Engineer: The target is the NIF system FeS cluster assembly NifU N-terminal domain-containing protein from Verrucomicrobiota, with residues numbered in order along the chain shown: MTKDAYREILEFHAEHPQGSEPLEDHDCEGTYRSQKTGNHCSVRIKLADGAIERLSAEVKGSALARACASLMVSALVGVRMSEARKTALGVKSFLEAKDASDLPGELIVYRSILSFPERFDCALLAWRAFLESEGS
The binder is a nanobody, also numbered straight along its chain, and this first reference reads: EVQLVESGGGLVQTGDSLRLSCAASGSISRYSPMAWFRQAPGKQRELVARVFLEIATYYADFAKVRFTISRDTAKQTVYLQMSSLRPEDTAVYYCAVILKSRPYWGQGTQVTVSS

Predicted structure:
């Protein structure tokens, strides 16, 4: 997969944000505000038998933050909550600790962000909000 | 509006292989993942596998060894190759496209594996 393909994937998510409308019915909610930028994300999760049935991520932030939130929604729908948390921790570790472990599916585009530490805050905004989620 | 039509289900014996197909009508972005889910009697629908583009796959643990998902984005078609089938694989298998915040389902195709 080429560098142009990674860019195209992020551009699709910026132009067609998945899960941008907050869920009306949810089982879990998490929020995160970046102290560095003031960017904010609110995540809502509807579960079915421990798997993510529906997921929203409402972002106030940059185009990159919105694209990465949309990518998260697309990647986690249908996944068991325990596996989704492992994935979220893996994305953080991939960027923050430069852990070379492969990320699943479309999350491979995070390789294109790895060389730009100034972008990490935006790229992780939704994942941090997801990791803050708890039952209502 | 997108419609998903599954085919290839049927009655097979333990140990058999089966290939499911799903064609989408209407326009789907190649960047929207497609997936297979299944629902056994009395159970919740569960993810079997998903594919992004034609190459990036995810499998549930029960499917990792025996099932292969693939996609032809030009034909807007996703496939599930199932091998070494067991009675516990008996379920309605649903094609899905992941859009907005959730999966959108086809009508499903029945797979029945006799002992």
């Amino acid at each position: 997969m080429t560098k142009d393909a990674y860019r195209e994937i992020l551009e699709f998510h910026a132009e067609h944000p998945q899960g941008s409308e907050p869920l009306e019915d949810h089982d879990c909610e998490g929020t995160y505000r970046s102290q560095k930028t003031g960017n904010h994300c609110s995540v809502r999760i509807k579960l079915a038998d421990g798997a993510i049935e529906r997921l929203s991520a409402e972002v106030k932030g940059s185009a990159l933050a919105r694209a990465c939130a949309s990518l998260m929604v697309s990647a986690l729908v249908g996944v068991r909550m325990s596996e989704a948390r492992k994935t979220a921790l893996g994305v953080k570790s991939f960027l923050e600790a430069k852990d070379a472990s492969d990320l699943p599916g479309e999350l491979i585009v995070y390789r294109s962000i790895l060389s730009f530490p100034e972008r990490f805050d935006c790229a992780l905004l939704a994942w941090r909000a997801f990791l803050e989620s708890e039952g209502s | 509006e997108v419609q998903l039509v599954e085919s290839g289900g049927g009655l097979v014996q333990t140990g058999d292989s089966l290939r499911l197909s799903c064609a989408a009508s209407g326009s789907i972005s190649r960047y929207s993942p497609m997936a297979w889910f299944r629902q056994a009697p009395g159970k919740q629908r569960e993810l079997v596998a998903r594919v992004f583009l034609e190459i990036a796959t995810y499998y549930a643990d029960f499917a990792k060894v025996r099932f292969t998902i693939s996609r032809d984005t030009a034909k807007q078609t996703v496939y599930l190759q199932m091998s070494s089938l067991r009675p516990e694989d008996t379920a309605v298998y649903y094609c899905a496209v992941i859009l907005k915040s959730r999966p959108y389902w086809g009508q499903g195709t029945q797979v029945t594996v006799s002992s």
No laboratory affinity data support anything said here; the structures and the outcomes alike are computed predictions.

Engineer: The first round combines P33I in CDR1 with L53M and Y58R in CDR2. Does this variant enhance binding to the target?

Analyst: No, it is predicted to reduce binding, and by a large margin, so the reference stays as it is. In that reference all three binder residues touch the target only lightly: Pro33 near the target's Ser74 and Glu106, Leu53 near Met1, Tyr58 near Val79 and Glu83. The model finds no trustworthy placement for the variant, so there are no new contacts to compare. Such light contacts don't explain so large a drop, and the three edits can't be separated.

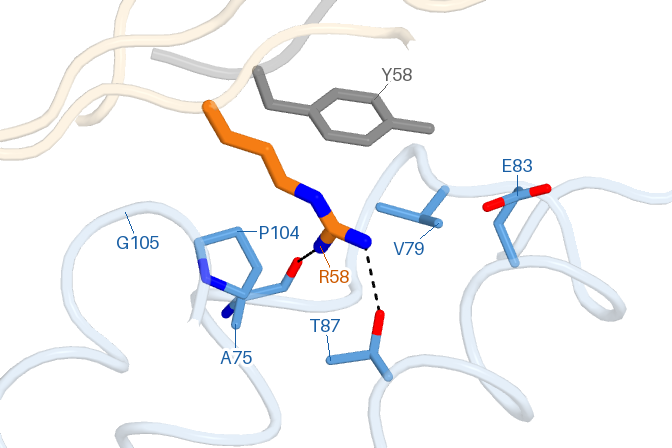
Close-up of Y58R, with the old side chain in gray, the new one in orange and target residues including Val79, Glu83 and Pro104 in blue. Each close-up shows one of several predicted models, with close polar atoms joined by dashes; only those that persist from model to model count as bonds in the text.

Engineer: Next come Y31T in CDR1 and R50F in CDR2. Estimate whether the pair improves, impairs or maintains binding.

Analyst: It likely impairs binding, again severely, and neither edit is kept. In the reference, Tyr31 hydrogen-bonds to the target's Glu8 and lies against Glu8, Ile9 and Phe12. The Arg50 side chain hydrogen-bonds to the target backbone at Ser74, Ala75 and Val77. The variant's pose is too uncertain to read. A plausible reason is that threonine is too small to replace the tyrosine ring, while phenylalanine has no polar group to replace arginine's bonds. Which loss matters more is unknown.

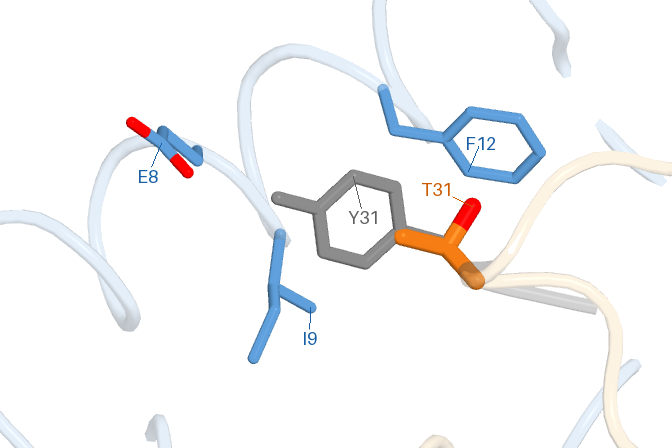
Close-up of Y31T, laid onto the earlier design's pose, with the target's Glu8, Ile9 and Phe12.

Engineer: F52L is a single edit in CDR2. Is the variant a stronger binder than the reference, or a weaker one?

Analyst: A stronger binder, by prediction, and Leu52 joins the reference. Leucine touches the same target residues as phenylalanine did, Ile9 and Glu106. The differences lie around it: Arg50 gains a salt bridge with the target's Glu106, and Thr57 pairs backbone to backbone with Gly105. In exchange, the backbone pairings of Lys100 with Gly19 and Ser101 with Leu55 disappear. The new pairing of opposite charges probably helps outweigh those losses.

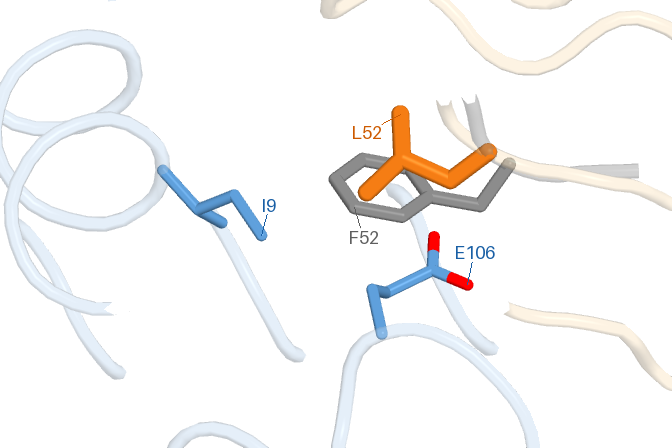
Close-up of F52L, with the target's Ile9 and Glu106.

Engineer: Now A56P in CDR2 together with L99H in CDR3. True or false: this variant binds the target less tightly than the reference does.

Analyst: True as predicted; it binds far less tightly, and the reference is unchanged. Ala56 rests on the target's Gly105, and Leu99 only brushes Gln18. With the edits in place, the model can't settle on a dependable pose. The known contacts are too modest to account for the result, and nothing here shows which edit is responsible.

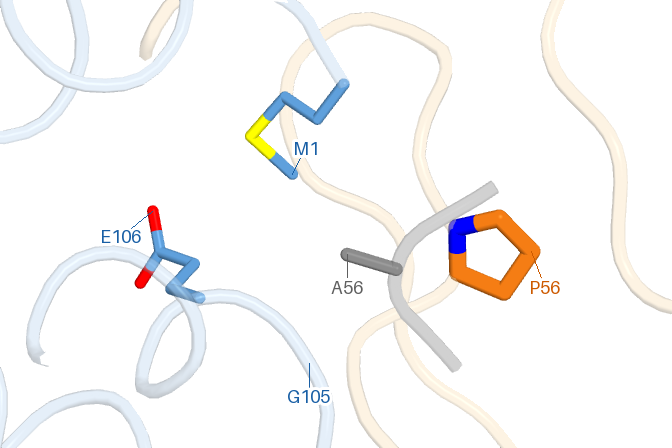
Close-up of A56P, with the target's Met1, Gly105 and Glu106.

Engineer: The next round has Y31R and P33V in CDR1, plus S101T in CDR3. Does it enhance binding?

Analyst: No, the prediction is a large reduction, and all three edits are dropped. Tyr31 still bonds to the target's Glu8 and covers Ile9 and Phe12 in the reference. Pro33 sits lightly by Ser74 and Glu106, while Ser101 makes slight contact with several residues, among them Gln18, Leu55 and Val77. The variant yields no reliable interface. Arginine's positive charge could in principle suit Glu8, but it lacks tyrosine's aromatic ring, which may be part of the cost. The other two edits could equally be at fault.

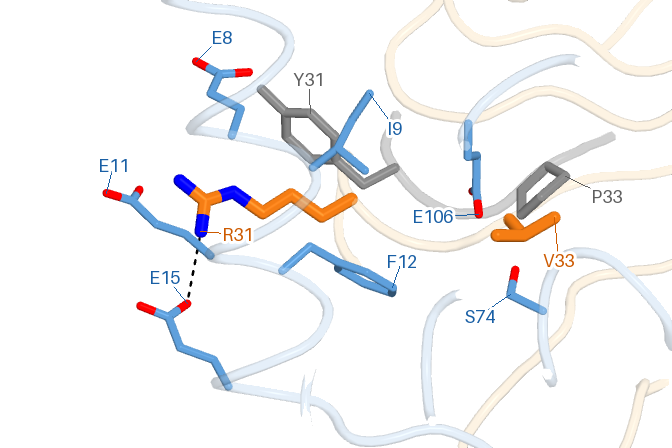
Close-up of Y31R and P33V, with target residues including Glu8, Ile9, Phe12, Ser74 and Glu106.

Engineer: R50D stands alone in CDR2. Would you estimate that it improves, impairs or maintains binding?

Analyst: It likely impairs binding, and heavily, so Arg50 remains. In the reference this arginine forms a salt bridge with the target's Glu106, hydrogen-bonds to the backbone of Ala75 and Val77, and lies against Ala75. No confident arrangement emerges for Asp50. The likeliest reason is charge: aspartate is negative, as is Glu106, so attraction would give way to repulsion. Since this is the only edit, the predicted loss belongs to it.

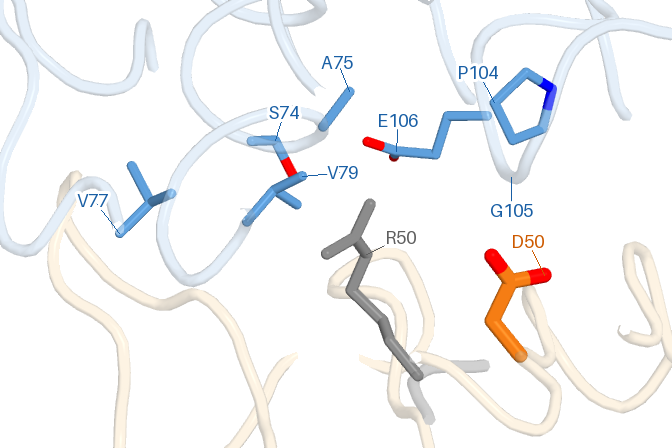
Close-up of R50D, with target residues including Ser74, Ala75, Val77 and Glu106.

Engineer: Then R30L in CDR1 with L53F and Y58D in CDR2. Which describes the variant better, a stronger binder than the reference or a weaker one?

Analyst: A much weaker one, according to the prediction, and the reference carries on without these edits. Arg30 lightly touches the target's Glu8, and Leu53 does the same with Met1 and Ile9. Tyr58 has firmer contact with Val79 and Pro104. The variant's interface can't be modelled with confidence. Aspartate may suit those two nonpolar residues poorly, but the round doesn't separate its effect from the other two.

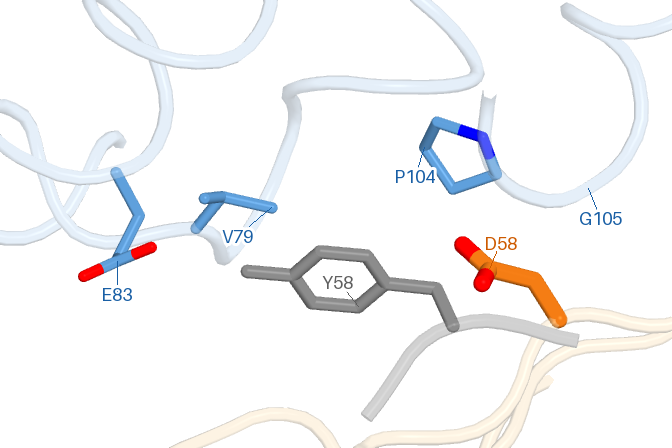
Close-up of Y58D, with the target's Val79, Glu83, Pro104 and Gly105.

Engineer: A56F in CDR2 is paired with K100G in CDR3. True or false: the variant binds less tightly than the reference.

Analyst: False; it is predicted to bind more tightly, and both edits enter the reference. Ala56 reached only the target's Gly105. Phe56 keeps that contact and adds Tyr6, Ile9, Glu106 and Ile108. At position 100 the hydrogen bond to Gln18 comes from the binder's backbone, and it survives the change to glycine. Ser101 also regains its backbone pairing with Leu55. The large aromatic side chain covering more of the target is a likely contributor, though the pair was tested together.

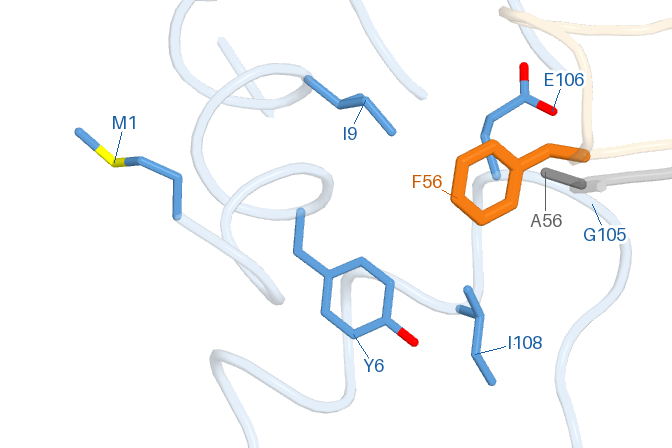
Close-up of A56F, with target residues including Tyr6, Ile9, Gly105, Glu106 and Ile108.

Engineer: F56N revisits that CDR2 position alone. Does it enhance binding?

Analyst: No, it is expected to reduce binding greatly, so Phe56 stays. Asn56 touches only the target's Met1 and Gly105, giving up Tyr6, Ile9, Glu106 and Ile108. The Ser101 side chain also loses its hydrogen bond to the backbone of Leu55. Asparagine is smaller and polar, so it probably can't replace phenylalanine's broad, largely nonpolar contact.

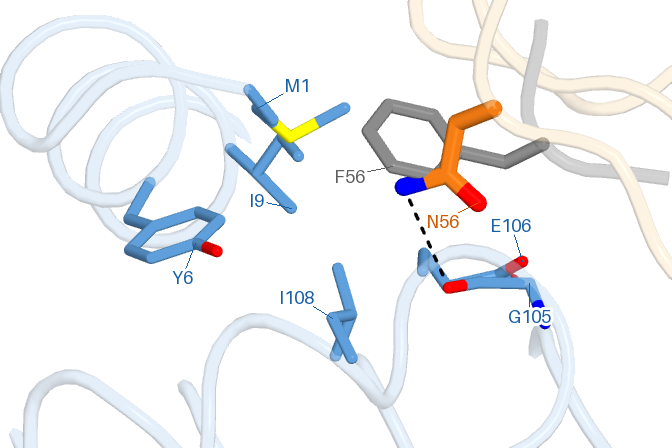
Close-up of F56N, with target residues including Met1, Tyr6, Ile9, Gly105 and Ile108.

Engineer: The next pair is Y31S in CDR1 and Y58L in CDR2. Improves, impairs or maintains?

Analyst: Likely impairs, a plain drop rather than a severe one, and the reference holds. Tyr31 had its hydrogen bond to the target's Glu8 and contact with Glu8, Ile9 and Phe12; Ser31 keeps only Phe12. Leu58 trades Val79 for Pro104. Arg30 gains a salt bridge with Glu8, which evidently doesn't make up the difference. Serine's small size may explain part of the loss, but the edits weren't tested apart.

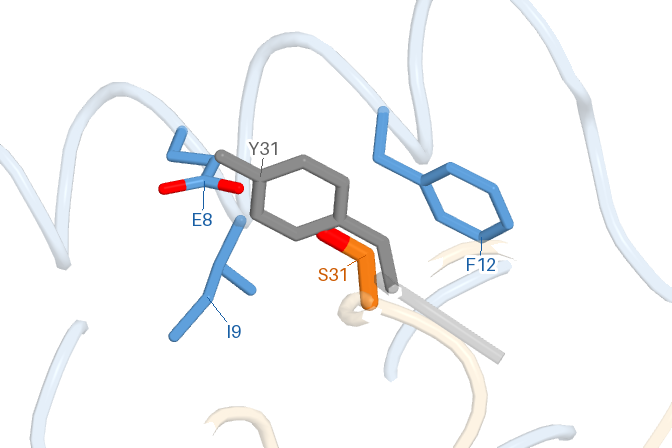
Close-up of Y31S, with the target's Glu8, Ile9 and Phe12.

Engineer: L53Y in CDR2 and G100L in CDR3 come next. A stronger binder than the reference, or a weaker one?

Analyst: A far weaker one, on the model's reckoning, and neither edit is adopted. Leu53 rests on the target's Ile9, whereas Tyr53 finds no lasting contact. Leu100 retains the backbone hydrogen bond to Gln18, but the nearby Ser101 side chain loses its bond to the backbone of Leu55. These losses point the right way without fully explaining the size of the fall, or dividing it between the edits.

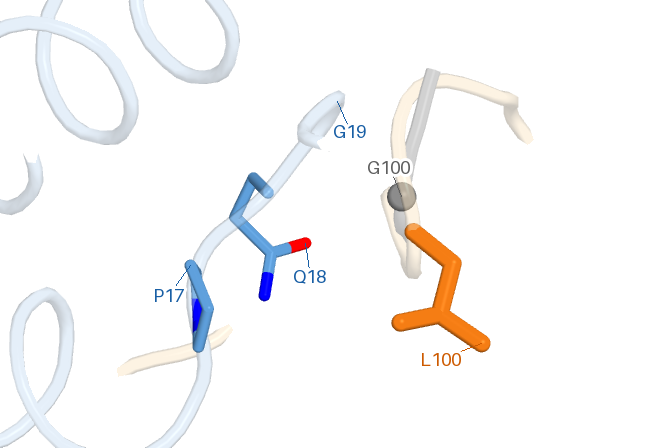
Close-up of G100L, with the target's Pro17, Gln18 and Gly19.

Engineer: Both edits are in CDR3 this time, I98G and P103E. True or false: the variant binds less tightly than the reference.

Analyst: True, and by a wide predicted margin, so the reference keeps Ile98 and Pro103. Both lie against the target's Val77. Gly98 merely grazes Gln18, and Glu103 has only a faint touch on Val77. Gly100's backbone bond shifts from Gln18 to Gly19, and Ser101 loses both its hydrogen bonds with Leu55. Glycine has no side chain to cover nonpolar Val77 and glutamate brings a charge, which probably weakens this patch. The two effects remain tied together.

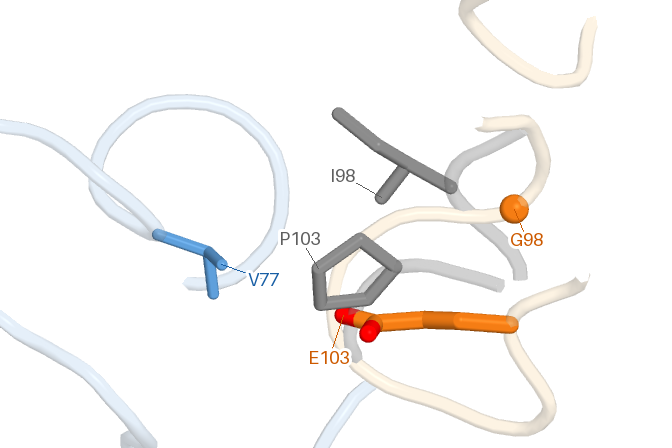
Close-up of I98G and P103E, with the old binder laid onto the new pose beside the target's Val77.

Engineer: L52F puts phenylalanine at CDR2 position 52 in the current reference. Does it enhance binding?

Analyst: No, a plain reduction is predicted, and Leu52 stays. Phe52 still meets the target's Ile9 and Glu106. Its neighbour changes more: Phe56 loses Tyr6, Ile9 and Glu106 and picks up only Met1. The cost therefore probably lies in the disturbed Phe56 contacts, not in those of residue 52 itself.

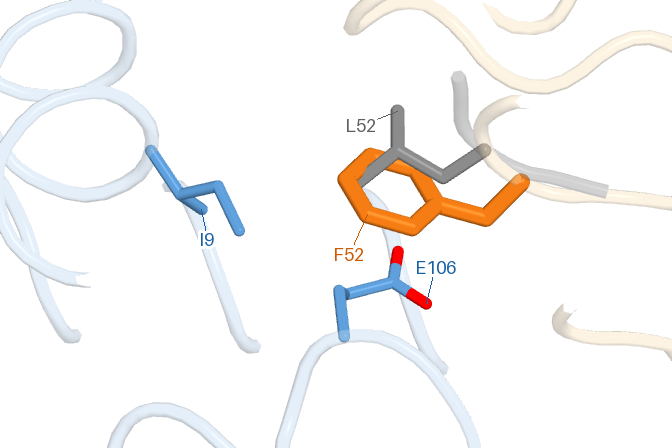
Close-up of L52F, with the target's Ile9 and Glu106.

Engineer: The next round joins Y31H in CDR1 with L52Y and Y58A in CDR2. Estimate its effect on binding.

Analyst: It likely improves binding, and all three edits go into the reference. His31 preserves Tyr31's hydrogen bond to the target's Glu8 and its contacts with Glu8, Ile9 and Phe12. Tyr52 keeps Ile9 and Glu106 and adds a hydrogen bond to His13. Ala58 exchanges Val79 for Pro104. In the framework, Gln44 gains a hydrogen bond to Asp49 and contact with Arg80. Tyrosine's added polar group at 52 may help, but the gain belongs to the set.

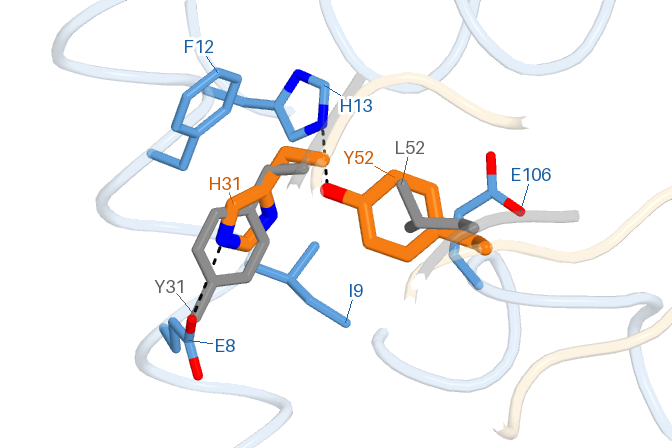
Close-up of Y31H and L52Y, with the target's Glu8, Ile9, Phe12, His13 and Glu106.

Engineer: A58G is a single edit in CDR2. Is this a stronger binder than the reference, or a weaker one?

Analyst: Neither; it is predicted to bind about equally, and the reference keeps Ala58. Alanine rests on the target's Pro104, while glycine only skims Gly105. Losing one small side chain's contact seems to matter little here.

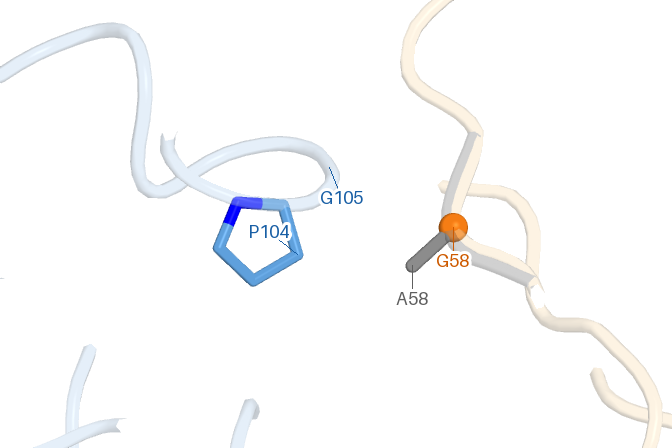
Close-up of A58G, with the target's Pro104 and Gly105.

Engineer: That was the last round. Which design is the overall best?

Analyst: The one carrying Y31H, F52Y, A56F, Y58A and K100G relative to the start. It is predicted to bind far better than the starting design, with a confidently modelled interface: EVQLVESGGGLVQTGDSLRLSCAASGSISRHSPMAWFRQAPGKQRELVARVYLEIFTAYADFAKVRFTISRDTAKQTVYLQMSSLRPEDTAVYYCAVILGSRPYWGQGTQVTVSS

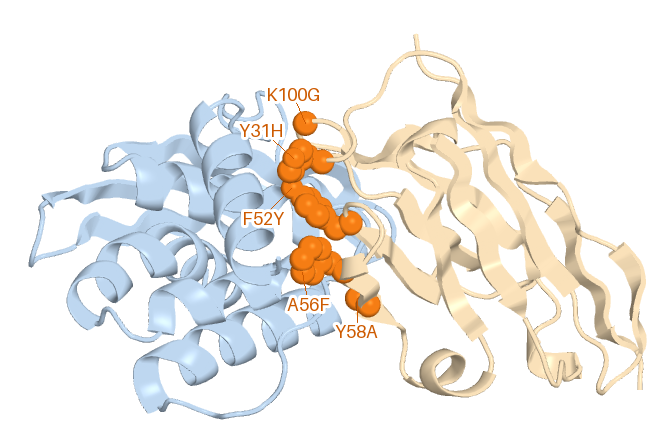
The whole final complex, with the target in pale blue, the binder in pale orange and the side chains that differ from the start as orange spheres.

Engineer: So what does this target want from a binder?

Analyst: The predictions favor a positive charge at position 50, where Arg50 meets the target's Glu106 and the backbone of Ser74. Aspartate there fails on its own. Position 56 favors a large aromatic that spreads over Ala5, Tyr6, Ile9 and Ile108; asparagine alone is much worse.

Position 52 depends on its surroundings. Leucine beats phenylalanine in both direct comparisons, and tyrosine, which can also bond to His13, appears in the best design. Position 31 seems to want an aromatic ring that can also hydrogen-bond to Glu8, as tyrosine and histidine do. Threonine, arginine and serine all appear in weaker variants, though never alone.

In CDR3, nonpolar Ile98 and Pro103 are worth keeping against Val77, with the caveat that they were only changed together. Position 100 serves Gln18 through its backbone, so its side chain matters less to that bond. Position 58 tolerates alanine or glycine; the variants with arginine, aspartate or leucine there do worse, but always alongside other edits. Leu53 and Pro33 are also safer left alone, since every combination that changes them is predicted to lose badly.

What to avoid, then, is a negative charge facing Glu106, a small polar residue at 56, and, more tentatively, the loss of nonpolar cover over Val77.